# Designing a minibinder against an anti-sigma factor antagonist

The target is an anti-sigma factor antagonist from an Omnitrophica bacterium.

Target sequence: MSLDIKIIKKRDYVYSAELAGAIDGESYQQLEEELKEIIDEKTKAVILDMGRVDYISSIGIRVVVWAKKQLQKRNATFAMINLQPQIKKVFEMMKILPMVDIFSNMPEADKYIDQIIKDEIAKKNP

Starting binder sequence: NDAMWDDEEALRYGDGVLDLLYRYVRIERSPEGDSEAGRAEMRELMRRFKALRKEMEEYVARQAQ

Folding the sequences together gives this model.
Amino acid sequence: MSLDIKIIKKRDYVYSAELAGAIDGESYQQLEEELKEIIDEKTKAVILDMGRVDYISSIGIRVVVWAKKQLQKRNATFAMINLQPQIKKVFEMMKILPMVDIFSNMPEADKYIDQIIKDEIAKKNP
Amino acid sequence: NDAMWDDEEALRYGDGVLDLLYRYVRIERSPEGDSEAGRAEMRELMRRFKALRKEMEEYVARQAQ
């Protein structure tokens, strides 16, 4: 199975990755490498758009967990949107949902991320 | 647990669990899911999922010793 990845810079230090296909043993390194290129010390948020992802394997879930941890270490946000029903069920039953922030769509994720960024600015400029 | 994602055997357990879940959801979303035969298969898949997940969790717990 193949995976198509499209990186979009939404604004300074905020990225989304539009994914299509399968995240598995043949594609997980591709995803990991693309994410490494947008996650650095300045990155504030990465949004994974799963709307066209129809399959994820254990090693694919490893990349998702890794990405969450990389952003968490940098006090940045990792969010996922548009999970297909079978993928959401998998995440629920594998107890992945508590580890990640999942939203129905991009506007809801944007609202959450905007609030976090506003709160961080307020802390620095009381 | 983060340790399971670095353990090759834990990943194999995970793929087995995922196979059962994908099969369960495929039936659930199909017309077969409204039949007694489909519901019986879904119950069996859920039983196997719970058993295999427990095995995986026990394996992972032993590795954390």
């Amino acid at each position: 199975m193949s995976l198509d990845i499209k990186i979009i810079k939404k604004r300074d230090y905020v990225y989304s990755a539009e994914l299509a296909g399968a995240i598995d043993g043949e594609s997980y390194q591709q995803l990991e490498e693309e994410l490494k290129e947008i996650i650095d010390e300045k990155t504030k948020a990465v949004i994974l758009d799963m709307g066209r992802v129809d399959y994820i394997s254990s090693i694919g879930i490893r990349v998702v967990v890794w990405a969450k941890k990389q952003l968490q270490k940098r006090n940045a946000t990792f969010a996922m949107i548009n999970l297909q029903p079978q993928i959401k069920k998998v995440f629920e039953m594998m107890k992945i949902l508590p580890m990640v922030d999942i939203f129905s769509n991009m506007p809801e994720a944007d609202k959450y991320i905007d609030q976090i960024i506003k709160d961080e600015i307020a802390k620095k400029n009381p | 647990n983060d340790a399971m994602w670095d353990d090759e055997e834990a990943l194999r357990y995970g793929d087995g669990v995922l196979d059962l879940l994908y099969r369960y959801v495929r039936i659930e979303r199909s017309p077969e899911g409204d039949s007694e035969a489909g519901r019986a298969e879904m119950r069996e898949l859920m039983r196997r999922f719970k058993a295999l997940r427990k095995e995986m969790e026990e394996y992972v717990a032993r590795q954390a010793q």

All structures and binding effects described here are predicted by computation, and none has been measured.

1. In the starting binder, L18 lies against target S57, S58, I61, V90 and M94, and F49 against target M93. What do L18Q and F49H do together? Predicted binding is greatly reduced, and the starting sequence remains the working design. The model cannot place this mutant reliably. Polar side chains probably suit this largely hydrophobic surface poorly, though neither mutation can be singled out.

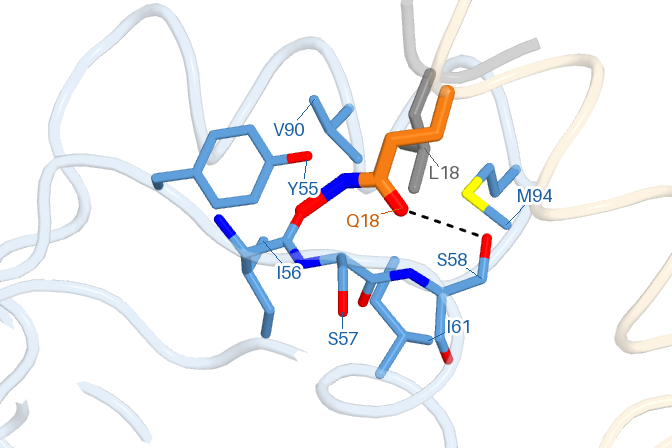
L18Q is shown with the old side chain in gray, the new one in orange and target residues, including I61, V90 and M94, in blue. Throughout, dashed lines are the polar contacts of just the one model drawn; some don't hold up in repeat predictions, and the text doesn't count them.

2. Binder R53 only grazes target M93 and K95. How does R53F fare? It is a predicted gain and joins the working design. F53 rests against target M94 and K95, plausibly because the ring offers nonpolar contact and removes a positive charge near the lysine.

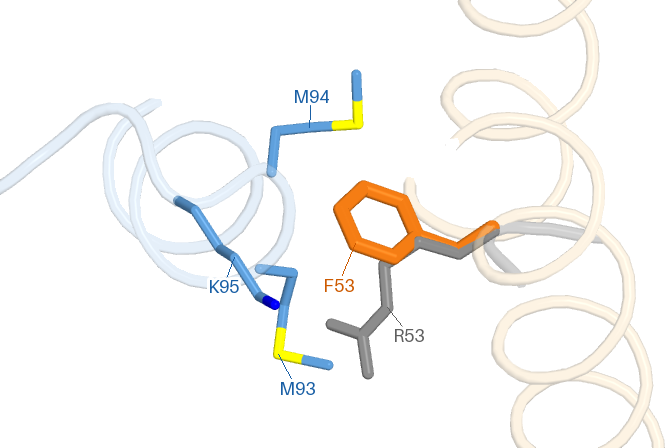
R53F beside target M93, M94 and K95.

3. Binder L11 touches target S58 and hydrogen-bonds to it through the backbone, while binder D15 bonds to that serine's side chain and backbone. What follows from L11S with D15N? The mutant is much less likely to bind, by the model. S11 keeps only the backbone bond, and N15 hardly reaches the serine. A looser hold there may be responsible, but the two effects are not separated.

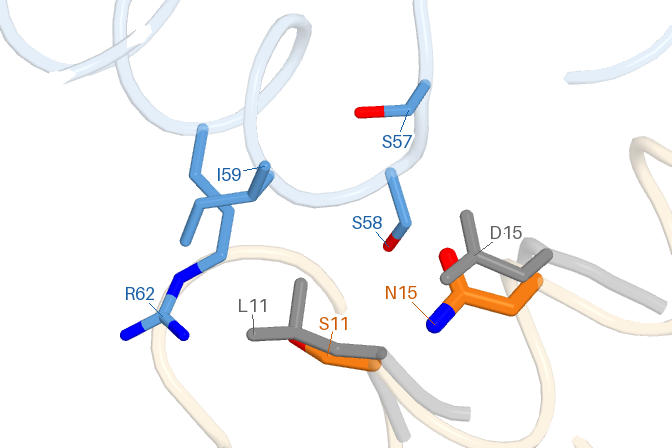
L11S and D15N near target S58 and R62.

4. Binder D6 brushes target R62, and binder V17 meets target M94. What happens when D6E and V17L lengthen both? Predicted binding is improved, and both are carried forward. Their own contacts stay similar, but binder Y22, Y24 and F49 gain contact with target Q86, K89 and M94, respectively, while binder E57 loses its salt bridge to target K95. The helices may settle differently against the target.

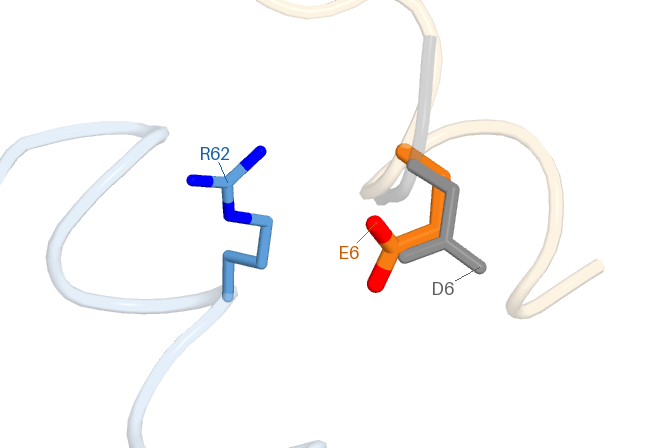
D6E next to target R62.

5. Binder Y22 nestles among target Y55, Q86, I87 and V90 and hydrogen-bonds to the I56 backbone, while binder F53 leans on target K95. How do Y22R and F53R affect the design? They make a poorer predicted binder. R22 keeps the backbone bond and also bonds to target Y55, but loses the other contacts. R53 puts a positive charge near target K95, so both lost packing and repulsion could contribute.

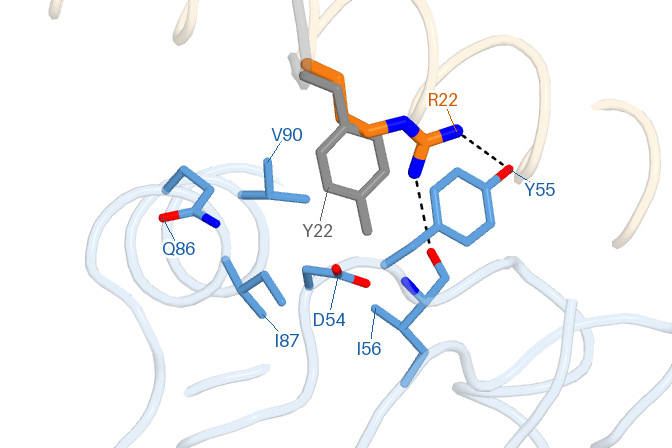
Y22R among target Y55, I56, Q86, I87 and V90.

6. On the target, K89 meets binder Y24, M93 and M94 meet binder F49, and K95 meets binder F53. What comes of combining Y24V, F49L and F53Y? The result is a large predicted loss. V24 and L49 make no lasting contact, Y53 shifts to target M93, and binder L18 leaves target I61 and M94. The smaller side chains may be unable to support the hydrophobic interface.

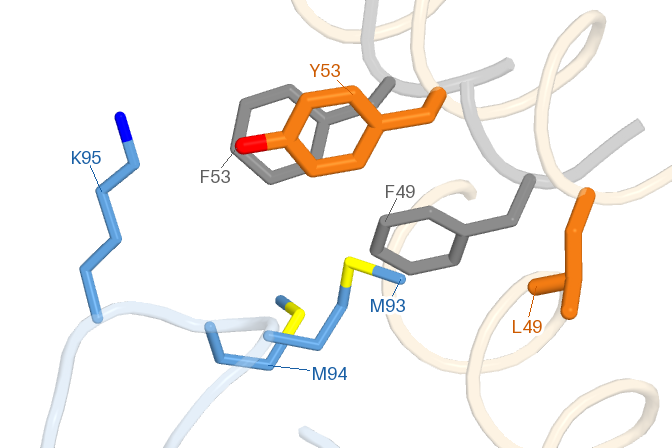
F53Y and F49L with target M93, M94 and K95.

7. Binder L17 touches target M94, L18 covers target S57, I61, V90 and M94, and Y24 meets target K89. What about L17N, L18T and Y24F? This combination is predicted to be strongly deleterious. No reliable bound arrangement emerges. Replacing both leucines with polar residues is the likeliest cause, although Y24F cannot be excluded.

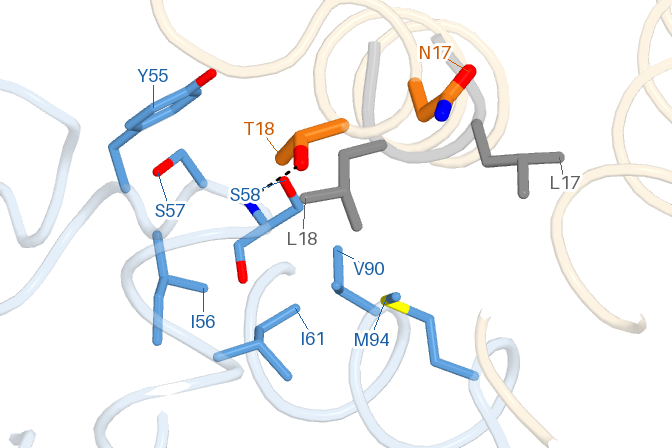
L18T and L17N facing target I61, V90 and M94.

8. Binder L21 sits against target V90, M93 and M94. What does L21Y do on its own? Predicted binding falls sharply. Y21 reaches target Q86, K89, V90 and M93, but binder L17 and L18 both lose target M94, and L18 also loses target I61. The bulky ring seems to make its contacts at its neighbors' expense.

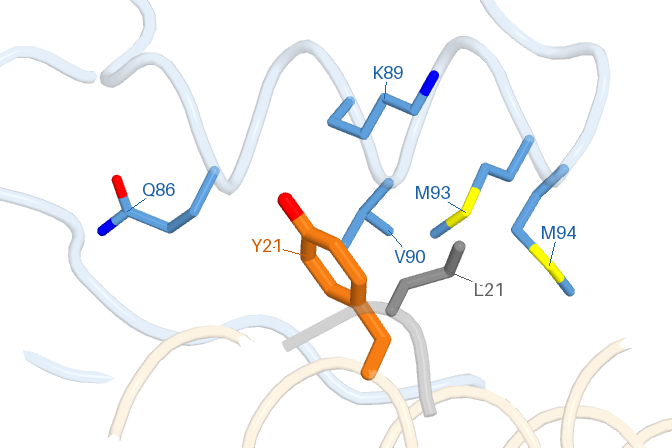
L21Y amid target Q86, K89, V90, M93 and M94.

9. Binder E6 skims target R62, R29 touches target P85, and F49 covers target M93 and M94. How does a mutant with E6D, R29K and F49I compare? It is a far poorer predicted binder. All three new side chains make only glancing contact, and binder L18 loses target I61 and M94. Isoleucine may lack the ring's reach across the methionines, though its effect is not isolated.

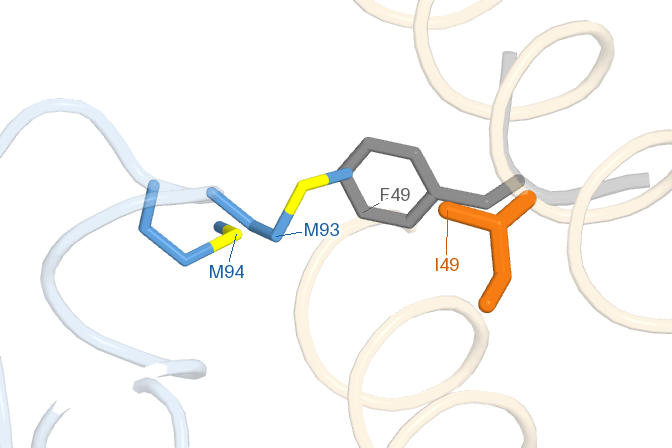
F49I beside target M93 and M94.

10. Binder L21 contacts target V90, M93 and M94, whereas binder E41 and M56 have no stable target partner. What is the effect of L21A, E41R and M56R? Together they are predicted to be beneficial, and all enter the working design. A21 still touches target V90 and M93, R56 grazes target M94, and R41 remains unengaged. Binder D15 and L18 gain packing against target S58, although D15 loses hydrogen bonds to it and L18 leaves target V90. Alanine may let the helix sit closer, but the arginines could also contribute.

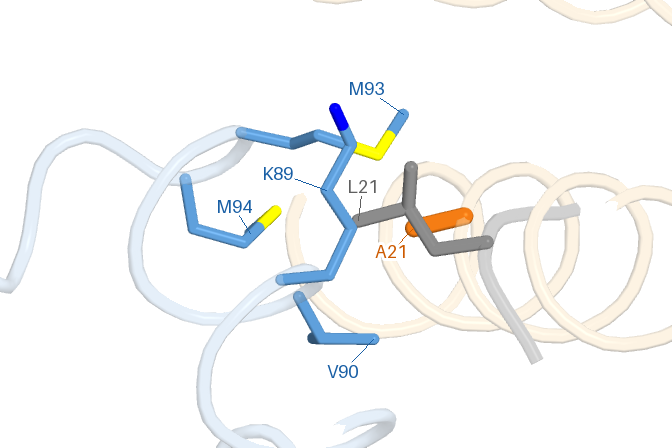
L21A with target K89, V90, M93 and M94.

11. Binder E6 now forms a salt bridge with target K69, while L11 lies against target S58 and R62. Where do E6D and L11E lead? Predicted binding is reduced. D6 keeps its bridge, and E11 pairs with target R62 and hydrogen-bonds to the target I59 backbone. However, binder E8 loses its own bridge to that arginine, so the new pairing may simply replace an existing one.

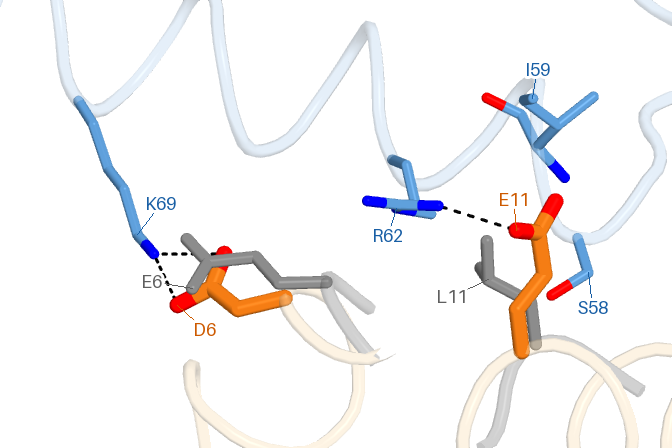
L11E and E6D near target S58, I59, R62 and K69.

12. Binder R29 rests on target Q86. What happens when R29A trims it back? The mutation is predicted to be neutral and is not kept. A29 has no persistent target contact, suggesting that the arginine contributes little.

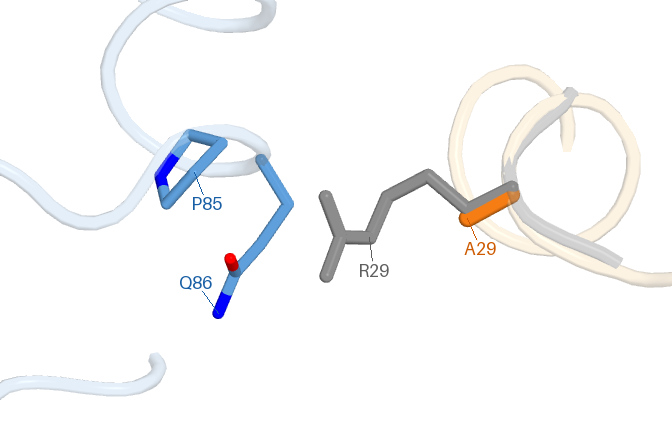
R29A next to target P85 and Q86.

13. Binder L11 contacts target S58 and R62. How does L11E fare alone? By the model, this mutant is less likely to bind. E11 touches target S58 and I59 and again takes the place of binder E8 as the partner of target R62. L11E is thus enough for a loss without E6D, probably because it gives up leucine packing merely to exchange salt bridges.

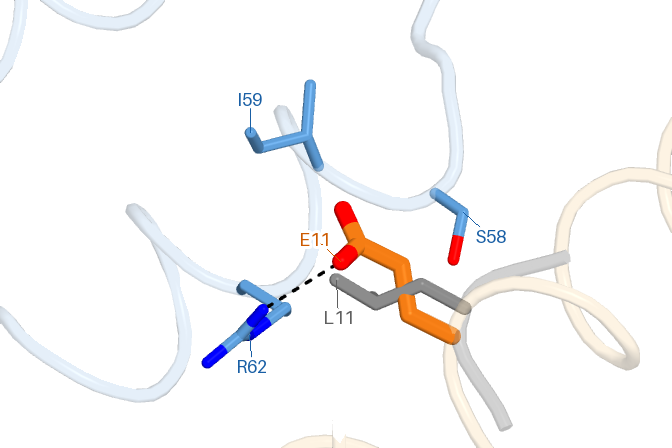
L11E beside target S58, I59 and R62.

14. Binder D2 forms a salt bridge with target K69, and Y24 now touches target M93. What do D2E and Y24H bring? Predicted binding is essentially unchanged, and the working design stands. E2 bridges to target K68 and K69 and touches target V65, while H24 has no lasting contact. The changes may offset each other, or both may matter little.

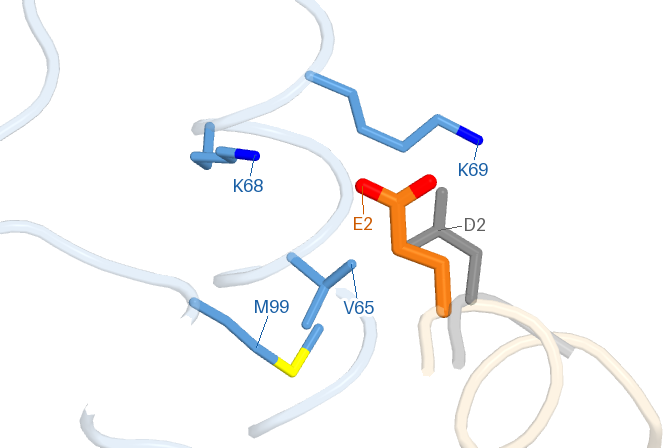
D2E with target V65, K68 and K69.

15. Binder D15 touches target S58 and bonds to its backbone, while F53 meets target M94 and K95. How does the design respond to D15E with F53Y? There is no clear predicted gain or loss, so neither is adopted. E15 preserves the bond and adds contact with target S57, and Y53 retains target K95. These conservative replacements apparently do much the same jobs.

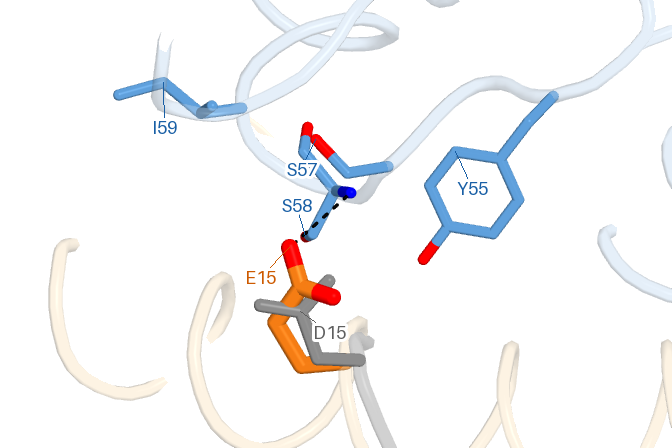
D15E near target S57 and S58.

16. Binder W5 spans target S58, I61, V65, M94 and I96, and F53 lies on target M94 and K95. What results from W5Y and F53M? The mutant is about equally likely to bind, by the model, and is set aside. Y5 contacts target I61 and R62, M53 keeps target M94, and binder E6 and E8 lose their salt bridges. The contacts do not explain why so little changes overall.

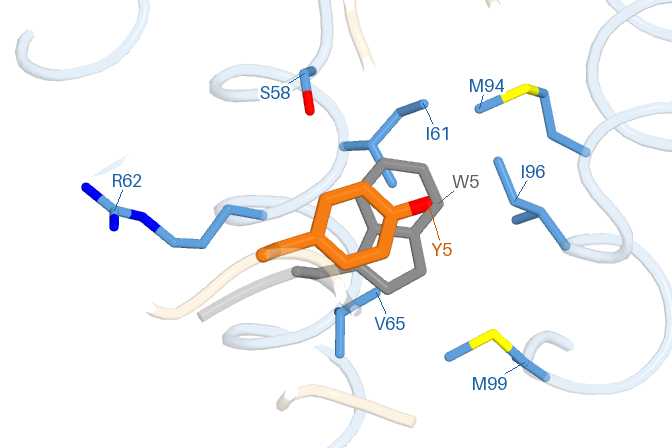
W5Y among target I61, R62, V65, M94 and I96.

17. Binder L11 meets target S58 and R62, and L18 sits on target S57, S58, I61 and M94. What is the outcome of L11A with L18K? The predicted loss is large. A11 scarcely reaches target R62, and K18 turns toward target Y55 and S57, leaving I61 and M94. Binder D2 also loses target K69. Lysine probably avoids burying its charge, and the shorter alanine may add to the cost.

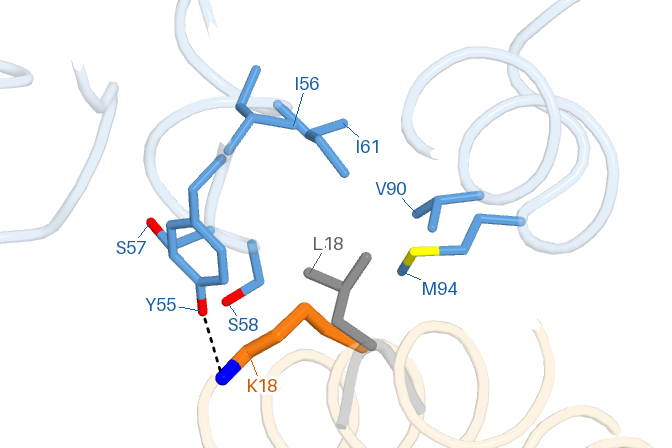
L18K with target Y55, S57, I61 and M94.

18. Binder D15 lies against target S58 and hydrogen-bonds to its backbone. What does D15S do? Predicted binding stays about level, and the mutation is not retained. S15 only brushes that serine, while binder D2 and W5 pick up target V65 and M99, respectively. The aspartate's bond therefore appears dispensable in this design.

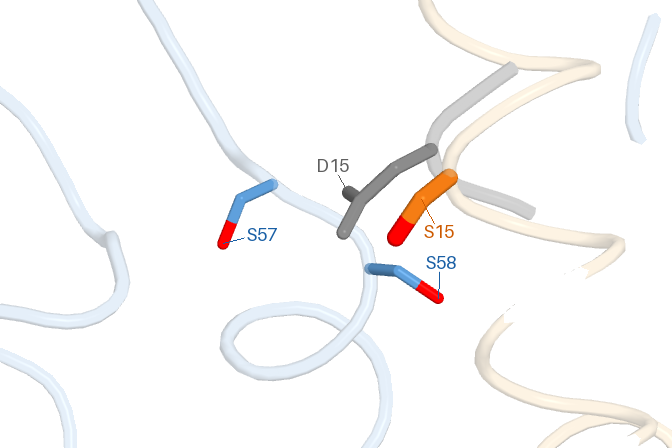
D15S beside target S57 and S58.

The best design overall is mutant 10, a far better predicted binder than the start. It carries D6E, V17L, L21A, E41R, R53F and M56R.

Final binder sequence: NDAMWEDEEALRYGDGLLDLAYRYVRIERSPEGDSEAGRARMRELMRRFKALFKEREEYVARQAQ

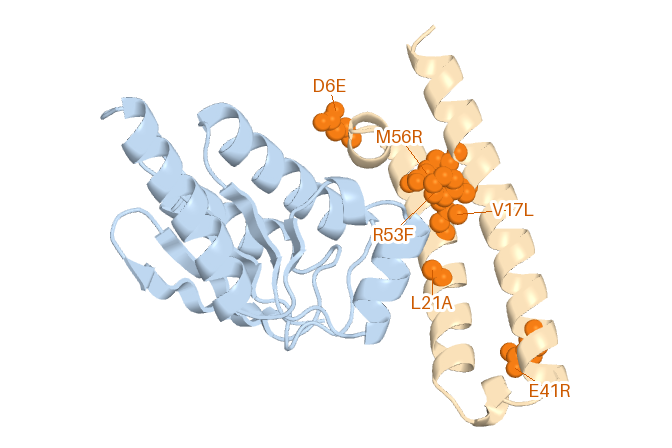
The final complex, with the target in pale blue, the binder in pale orange and side chains that differ from the start as orange spheres.

The predictions favor a binder that covers the target's hydrophobic surface at I61, V90, M93 and M94 with nonpolar side chains. Binder L17, L18 and F49 appear central: every mutant with a polar or charged residue at 18, or without phenylalanine at 49, shows a large predicted loss, though each has other mutations too. Position 21 suits a modest nonpolar residue, with alanine in the best design. At 53, phenylalanine is favored over arginine, and tyrosine or methionine can be tolerated.

Around this core, the predictions favor keeping binder L11 against target S58 and R62, and binder Y22 against target Y55, I87 and V90 with its bond to the I56 backbone. Acidic binder residues at 2, 6 and 8 complement target K69 and R62, but extra salt bridges bring no clear predicted benefit. Binder positions 5, 15, 24 and 29 allow some variation. The changes to avoid are a bulky ring at 21, glutamate at 11, positive charge at 53 beside target K95, and anything that draws binder L18 away from target I61 and M94.